Swapping residues in an antibody against a bacterial peroxiredoxin

The target was a bacterial thioredoxin-dependent peroxiredoxin: MLKPGDPAPDFELPNADFEVTRLADFTGEKNLVLYFYPKDDTPGCTIEALEFSDLLDEFEKLDTDIVGVSRDNCLSHGNFRDKHGLTIRLVSDIDGTLCEDYFVWREKEAHGEKRMGILRSTFIIDKAGKIAHAIYDVKPK

The starting antibody Fv, with heavy and light chains each numbered sequentially, was: VH: EVQLVESGGGLVQPGGSLRLSCAASGFTPKKGGMHWVRQAPGKGLEWVGAILIQVDETNYADSVKGRFTISADTSKNTAYLQMNSLRAEDTAVYYCARRGWIPRGEEEYYWGQGTLVTVSS VL: DIQMTQSPSSLSASVGDRVTITCRASQVIYKNLAWYQQKPGKAPKLLIYAAKRLQSGVPSRFSGSGSGTDFTLTISSLQPEDFATYYCQQGRLGLGTFGQGTKVEIK

The predicted pose of the binder on its target:
Amino acid sequence: MLKPGDPAPDFELPNADFEVTRLADFTGEKNLVLYFYPKDDTPGCTIEALEFSDLLDEFEKLDTDIVGVSRDNCLSHGNFRDKHGLTIRLVSDIDGTLCEDYFVWREKEAHGEKRMGILRSTFIIDKAGKIAHAIYDVKPK
Amino acid sequence: EVQLVESGGGLVQPGGSLRLSCAASGFTPKKGGMHWVRQAPGKGLEWVGAILIQVDETNYADSVKGRFTISADTSKNTAYLQMNSLRAEDTAVYYCARRGWIPRGEEEYYWGQGTLVTVSS
Amino acid sequence: DIQMTQSPSSLSASVGDRVTITCRASQVIYKNLAWYQQKPGKAPKLLIYAAKRLQSGVPSRFSGSGSGTDFTLTISSLQPEDFATYYCQQGRLGLGTFGQGTKVEIK
Repeated sequence: MLKPGDPAPDFELPNADFEVTRLADFTGEKNLVLYFYPKDDTPGCTIEALEFSDLLDEFEKLDTDIVGVSRDNCLSHGNFRDKHGLTIRLVSDIDGTLCEDYFVWREKEAHGEKRMGILRSTFIIDKAGKIAHAIYDVKPK
Repeated sequence: EVQLVESGGGLVQPGGSLRLSCAASGFTPKKGGMHWVRQAPGKGLEWVGAILIQVDETNYADSVKGRFTISADTSKNTAYLQMNSLRAEDTAVYYCARRGWIPRGEEEYYWGQGTLVTVSS
Repeated sequence: DIQMTQSPSSLSASVGDRVTITCRASQVIYKNLAWYQQKPGKAPKLLIYAAKRLQSGVPSRFSGSGSGTDFTLTISSLQPEDFATYYCQQGRLGLGTFGQGTKVEIK
């Protein structure tokens, strides 16, 4: 489990624009909200993405960018963003490495079955690249 | 120094096929997108399609879907555009373009010089 | 699919004039808009990215503004080398859609 003060696990992942987003894009310049959600275009994930999108200008005033992570591919992310008019960045953790490095790839139970999935979680990474807040098991509001 | 070089253009009859290459040099990351953009004589720019090289994920404009295929060979740092069932309206200069990584506050986008494809009887 | 509509299709202007070109997206693209300059026989050249950020090496007479769906490229004092065709491109959705272009000619 990640704790405040820990170095943020690095990443270099493709995004919805068919480009690459890296942790290094933010280090030294901006704080980063890095949040993990289970799947594009589901009700809870959509609410969360819209809420972050609605607040993006307020985060920018605090030198803070927002990146959402799921294991959906870049085309799915693009469609999700288009459908809902999202303004935040979305990156694809296709192989699940980032989810594992942040300890959000967890056993979950649905419909009487146990399956691996993304535990909805939110991290704030400071300008030094350190975890400032780690919030596991976030509920959509 | 980043450079993109297109090759493989030429004259081809309607219904024919042609494969274009886009060789990249000076790019360090193996991740990221490679885009194909075309421009018919006297006309504007038209996006053709893209590939995310490391995951082999592709997307295409409706005008070329089903006829064109984008692929890449990461060992050669080269992307390809396979064009099948060519039509006269596919006549254009074909550019490849690649954004570098997205550094905060700067986006770098590199273009080749283009290769001409003429589809004519 | 996002449609990008530029206005005007062409314009004539004199050296020293202020030139304004607009671009409208059919849906919200926030700040994911680029402006390109293209001269005959040449590949497009990036001028502005992220709606208003000036690409390195581009003269300060070029500026961009707007967000959401309505965007503007301004050339504050037109120079002889600025006669070209200008394109907007949305990049938010990874699809790379271009506007139809605006040709700037010398009067």

Every structure and every effect of a swap described here was predicted by computer, and none was measured.

The first mutant, heavy T58S + light L93N, had stronger predicted binding than the start. In CDR-L3, leucine had only grazed target D17. Asparagine hydrogen-bonded to target R81, D82 and the G78 backbone, and its own backbone bonded to D17. An amide both donates and accepts hydrogen bonds, which probably suited this mixed-charge patch. Heavy S58 stayed peripheral. Both swaps were kept, their contributions unseparated.

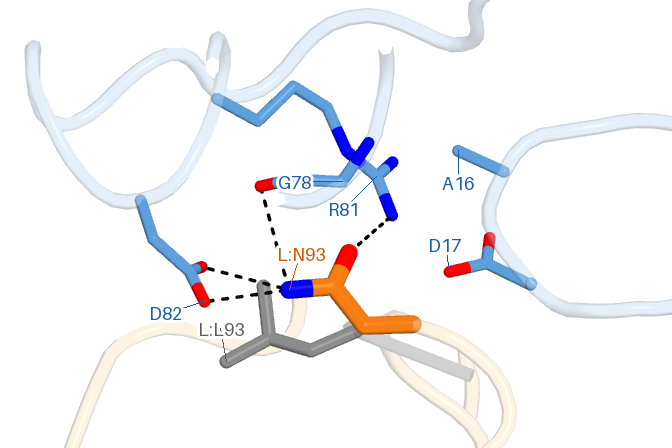
Light L93N near target D17, G78, R81 and D82, with the old side chain gray, the new one orange and target residues blue. Dashes in these pictures mark polar contacts in a single prediction; only those that persist from model to model count as bonds in the text.

With heavy R99L + light N93W, predicted binding was far weaker than for the best design so far, and no reliable complex emerged. Heavy R99 had held no stable contact at this stage, whereas light N93 had made several hydrogen bonds. A bulky indole could plausibly have disrupted them, though either swap might have contributed.

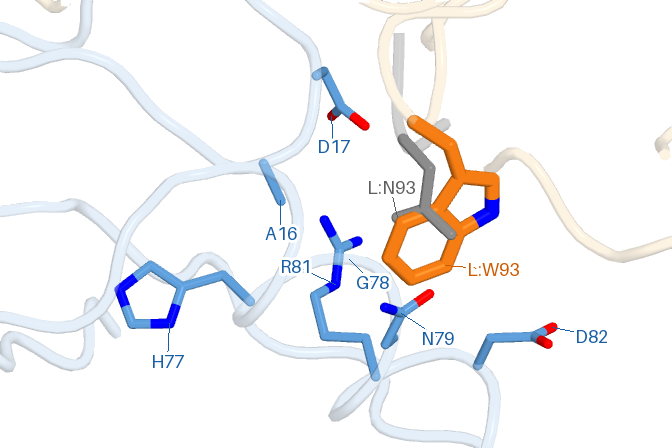
Light N93W beside target D17, G78, R81 and D82.

Heavy K31R + L52F + R99K also had a strongly negative predicted effect. Heavy K31 had bonded to the backbone of target E12, and heavy L52 had nestled against target P14, F18 and C74. Phenylalanine may have crowded that hydrophobic spot, but the mutant's placement was too uncertain to tell.

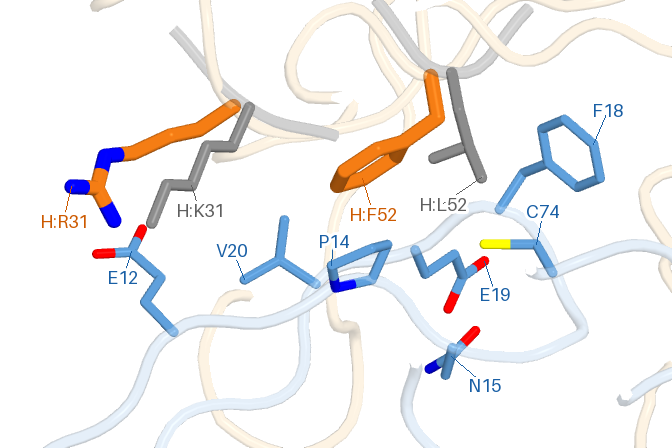
Heavy L52F and K31R near target E12, P14, F18 and C74.

For heavy Q54V + E57Y, predicted binding fell sharply, again without a dependable structure. In CDR-H2, Q54 had merely brushed target P14, but E57 had hydrogen-bonded to the backbone of target C74 and L75. A carboxylate is well suited to backbone NH groups, so its loss was the likelier cause.

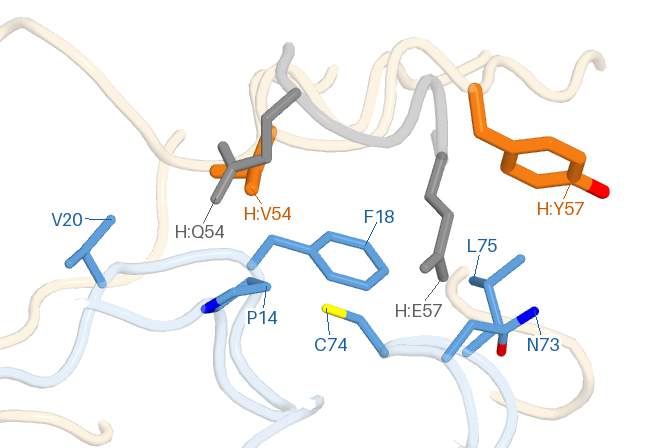
Heavy E57Y and Q54V near target P14, N73, C74 and L75.

Light N32K strengthened predicted binding and was carried forward. Asparagine in CDR-L1 had made a hydrogen bond to target D17, while the longer, positive lysine formed salt bridges with both D17 and E19. As this swap came alone, the gain belonged to it, most likely through charge pairing.

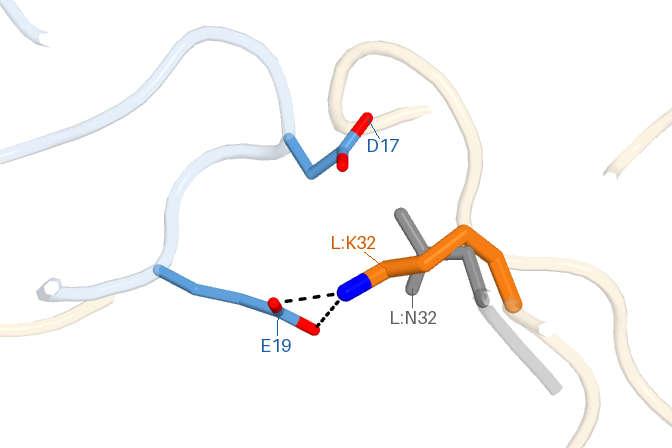
Light N32K with target D17 and E19.

The predicted effect of heavy I53L + heavy W101F + light R92Y was negative. Heavy W101 had rested against target V20 and R22, whereas phenylalanine only skimmed E19. Light Y92 hydrogen-bonded to target R81 and D82, but gave up arginine's salt bridge to D82 and its bond to the L86 backbone. Either loss could have mattered. Heavy 53 made no lasting contact with either side chain.

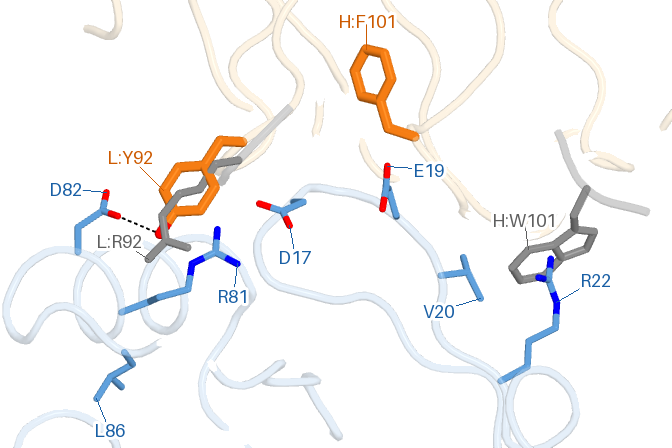
Light R92Y and heavy W101F near target E19, V20, R22, R81 and D82.

Heavy I102G + heavy R104K + light R92Y gave much weaker predicted binding. Neither heavy position engaged the target consistently before or after, although glycine may have loosened CDR-H3. Light Y92 again replaced the salt bridge to target D82 with hydrogen bonds, and heavy K31 lost its bridge to target E12. The causes could not be separated.

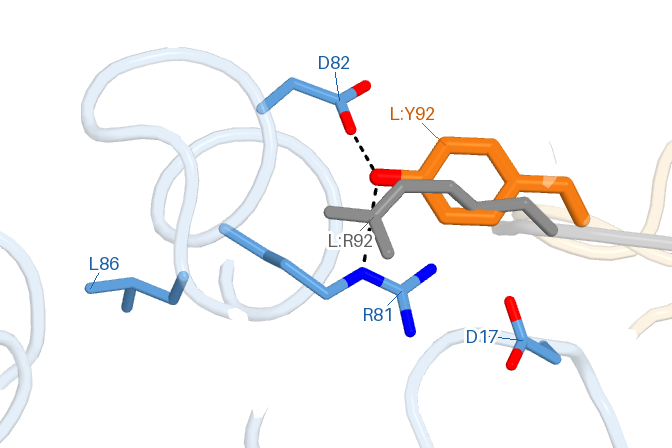
Light R92Y near target R81, D82 and L86.

Heavy K31S alone weakened predicted binding. Lysine in CDR-H1 had lain against target E12 and formed a salt bridge with it, while serine offered just a hydrogen bond. In this design, a short neutral group apparently could not replace the charge and reach of lysine.

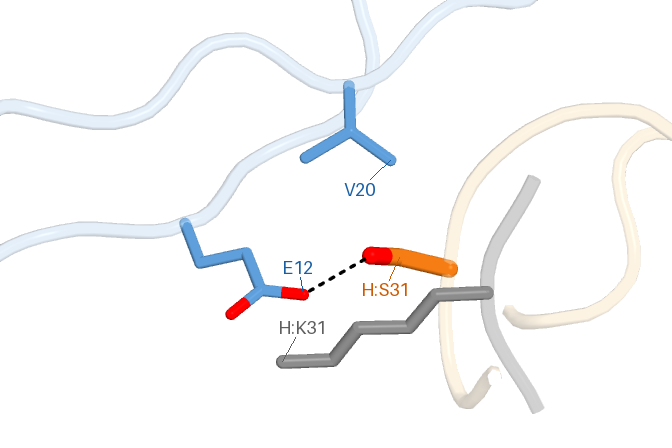
Heavy K31S near target E12 and V20.

Tested singly, light R92Y had a large negative predicted effect and yielded no trustworthy arrangement. Arginine had sat close to the like-charged target R81, which might look like a flaw worth removing. Here, its bonds to target D82 and the L86 backbone seemed to outweigh that repulsion.

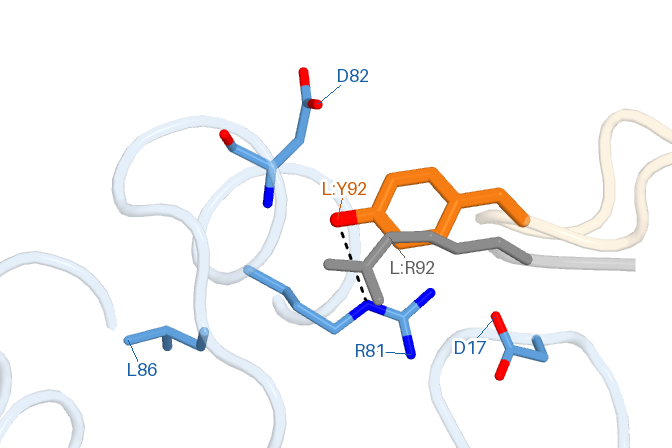
Light R92Y beside target D17, R81, D82 and L86.

Predicted binding was far weaker with light N93L, which restored the starting leucine, and the complex could not be placed with confidence. Leucine is close to asparagine in size, but its side chain cannot hydrogen-bond to target G78, R81 or D82. This supported the idea that light N93 had driven the first mutant's gain.

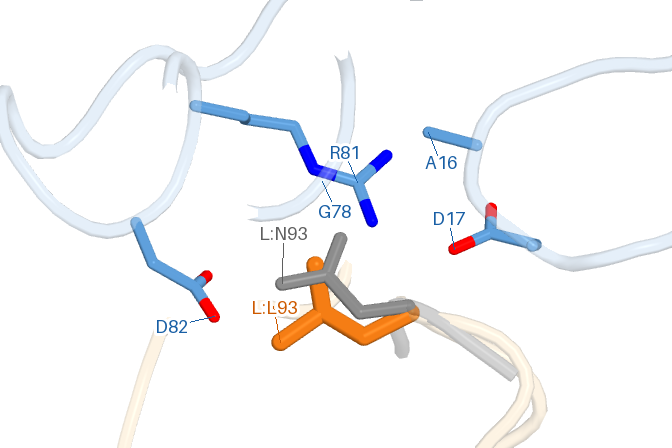
Light N93L beside target D17, G78, R81 and D82.

Heavy G33V + heavy R104K + light G91L made predicted binding stronger, and all three were kept. Glycine at heavy 33 had hardly reached target F18, whereas valine pressed against its ring. Heavy K104 made slight contact with target A24 and D25, where arginine had made nothing steady, and light 91 stayed at the fringe of target D17. Heavy E57 also gained contact with target F18 and a bond to N73. Better burial of F18 was a plausible but untested explanation.

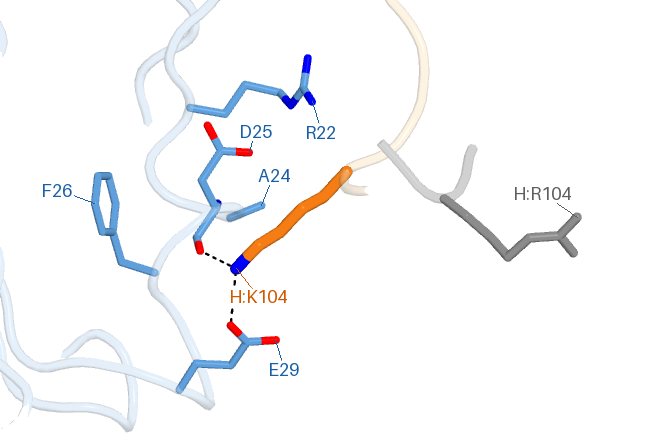
Heavy R104K near target A24, D25 and E29, with the old binder overlaid on the new pose.

With heavy V55W + light N93R + light G94K, predicted binding dropped steeply, and the antibody shifted on the target. Heavy W55 lay against target L13 and P14, where valine had met I94. Light R93 lost asparagine's hydrogen bonds and brought a positive charge next to target R81, which light K94 also grazed. Light K32 lost its salt bridge to target D17. Added bulk and repulsion may together have displaced the binder.

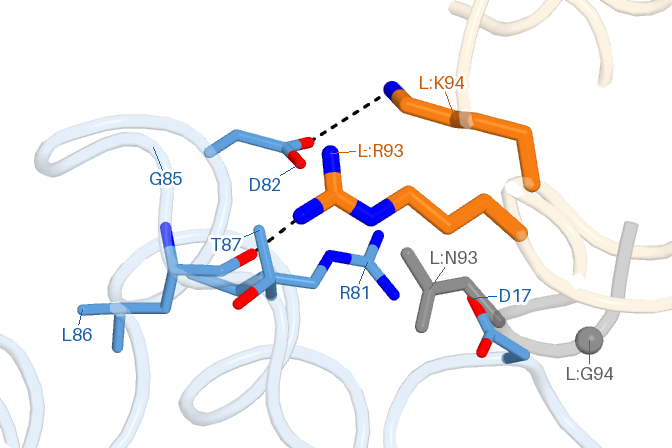
Light N93R and G94K near target D17, R81 and D82, with the old binder overlaid on the new pose.

The predicted effect of heavy I53L + G100D + P103E was positive, and these swaps were retained. None of the three positions had a stable target contact before or after, so direct contacts did not explain the result. Nearby, heavy Q54 gained a bond to the target E12 backbone, and heavy Q54 and V55 settled against target P14, perhaps through a change in loop shape.

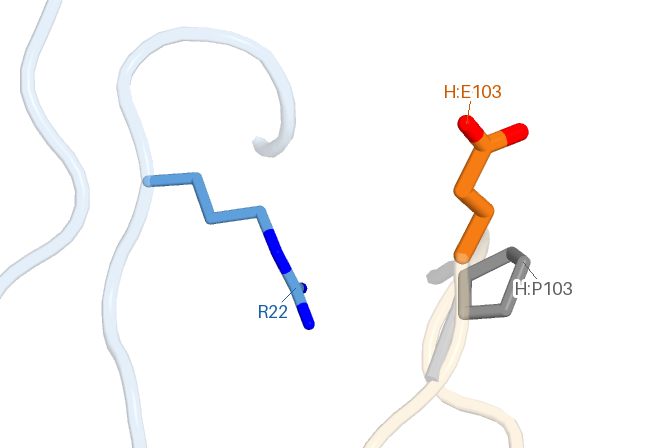
Heavy P103E near target R22.

Heavy P29G + W101F gave stronger predicted binding, and both were carried forward. Heavy 29 stayed out of steady contact. Tryptophan had covered target F18, E19 and V20; phenylalanine kept E19 and V20 and added a hydrogen bond from its backbone to R22. Heavy E103 now reached target A24. W101F had earlier appeared in a mutant with weaker predicted binding, so the smaller ring may have needed the altered loop, or the accompanying swaps may have decided both results.

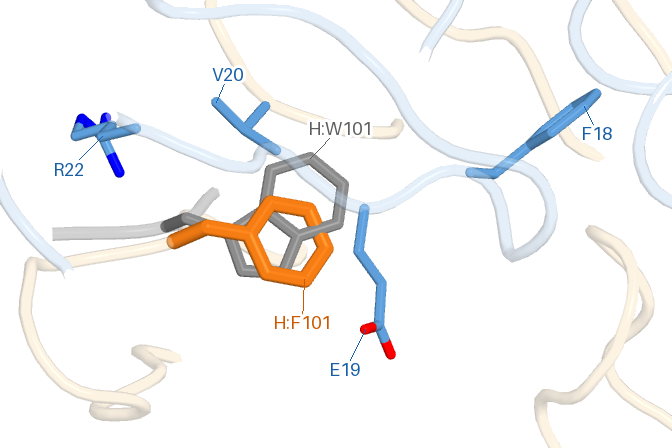
Heavy W101F near target F18, E19, V20 and R22.

Heavy K31S + light R92Y left predicted binding essentially unchanged and was not adopted. Salt bridges to target E12 and D82 gave way to hydrogen bonds, with serine also touching target E12 and V20, and tyrosine lying against target R81 and D82. Each swap alone had been harmful earlier. Perhaps the improved interface depended less on these charges, or the new packing compensated.

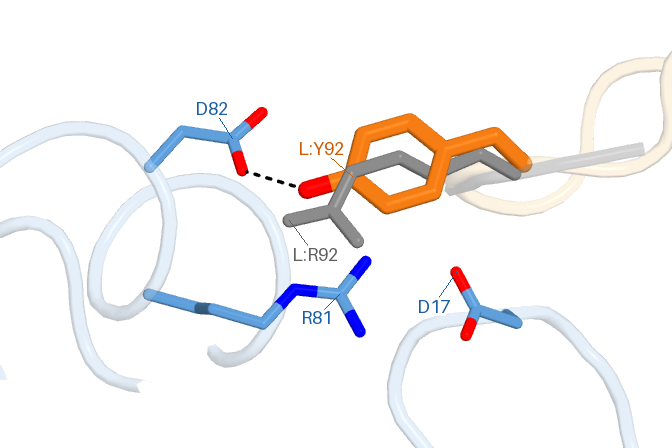
Light R92Y near target D17, R81 and D82.

The best design overall carried heavy P29G + G33V + I53L + T58S + G100D + W101F + P103E + R104K and light N32K + G91L + L93N. Its modelled interface was confident, and its predicted binding was far stronger than at the start.

Its sequence was: VH: EVQLVESGGGLVQPGGSLRLSCAASGFTGKKGVMHWVRQAPGKGLEWVGAILLQVDESNYADSVKGRFTISADTSKNTAYLQMNSLRAEDTAVYYCARRDFIEKGEEEYYWGQGTLVTVSS VL: DIQMTQSPSSLSASVGDRVTITCRASQVIYKKLAWYQQKPGKAPKLLIYAAKRLQSGVPSRFSGSGSGTDFTLTISSLQPEDFATYYCQQLRNGLGTFGQGTKVEIK

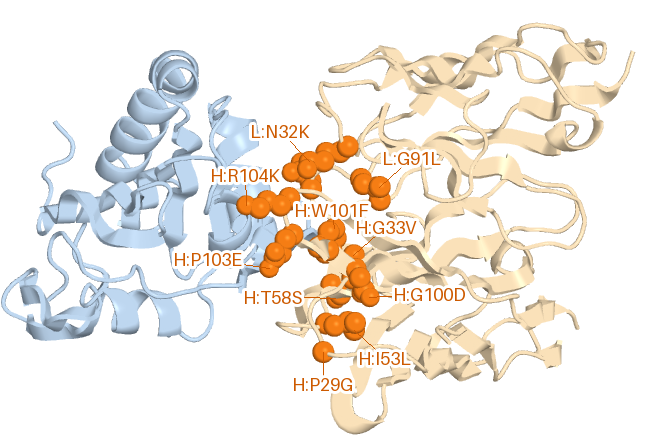
The whole final complex, with the target pale blue, the binder pale orange and side chains that differ from the start as orange spheres.

For this target, the predictions favored hydrophobic cover around P14 and F18, ringed by matched polar groups. Aliphatic side chains at heavy 33, 52 and 55 supplied the cover, heavy E57 bonded to the target backbone at C74 and L75, and heavy F101 lay over target E19 and V20. Single swaps gave the clearest support to a lysine at light 32, bridging target D17 and E19, and an asparagine at light 93, bonding to target R81 and D82. Positive side chains at heavy 31 and light 92, facing target E12 and D82, were preferred earlier but replaceable as a pair in the final design.

The predictions argued against leucine at light 93 and, less directly, tryptophan or arginine there. Large aromatics at heavy 52, 55 and 57 also appeared only in mutants with much weaker predicted binding, though always alongside other swaps.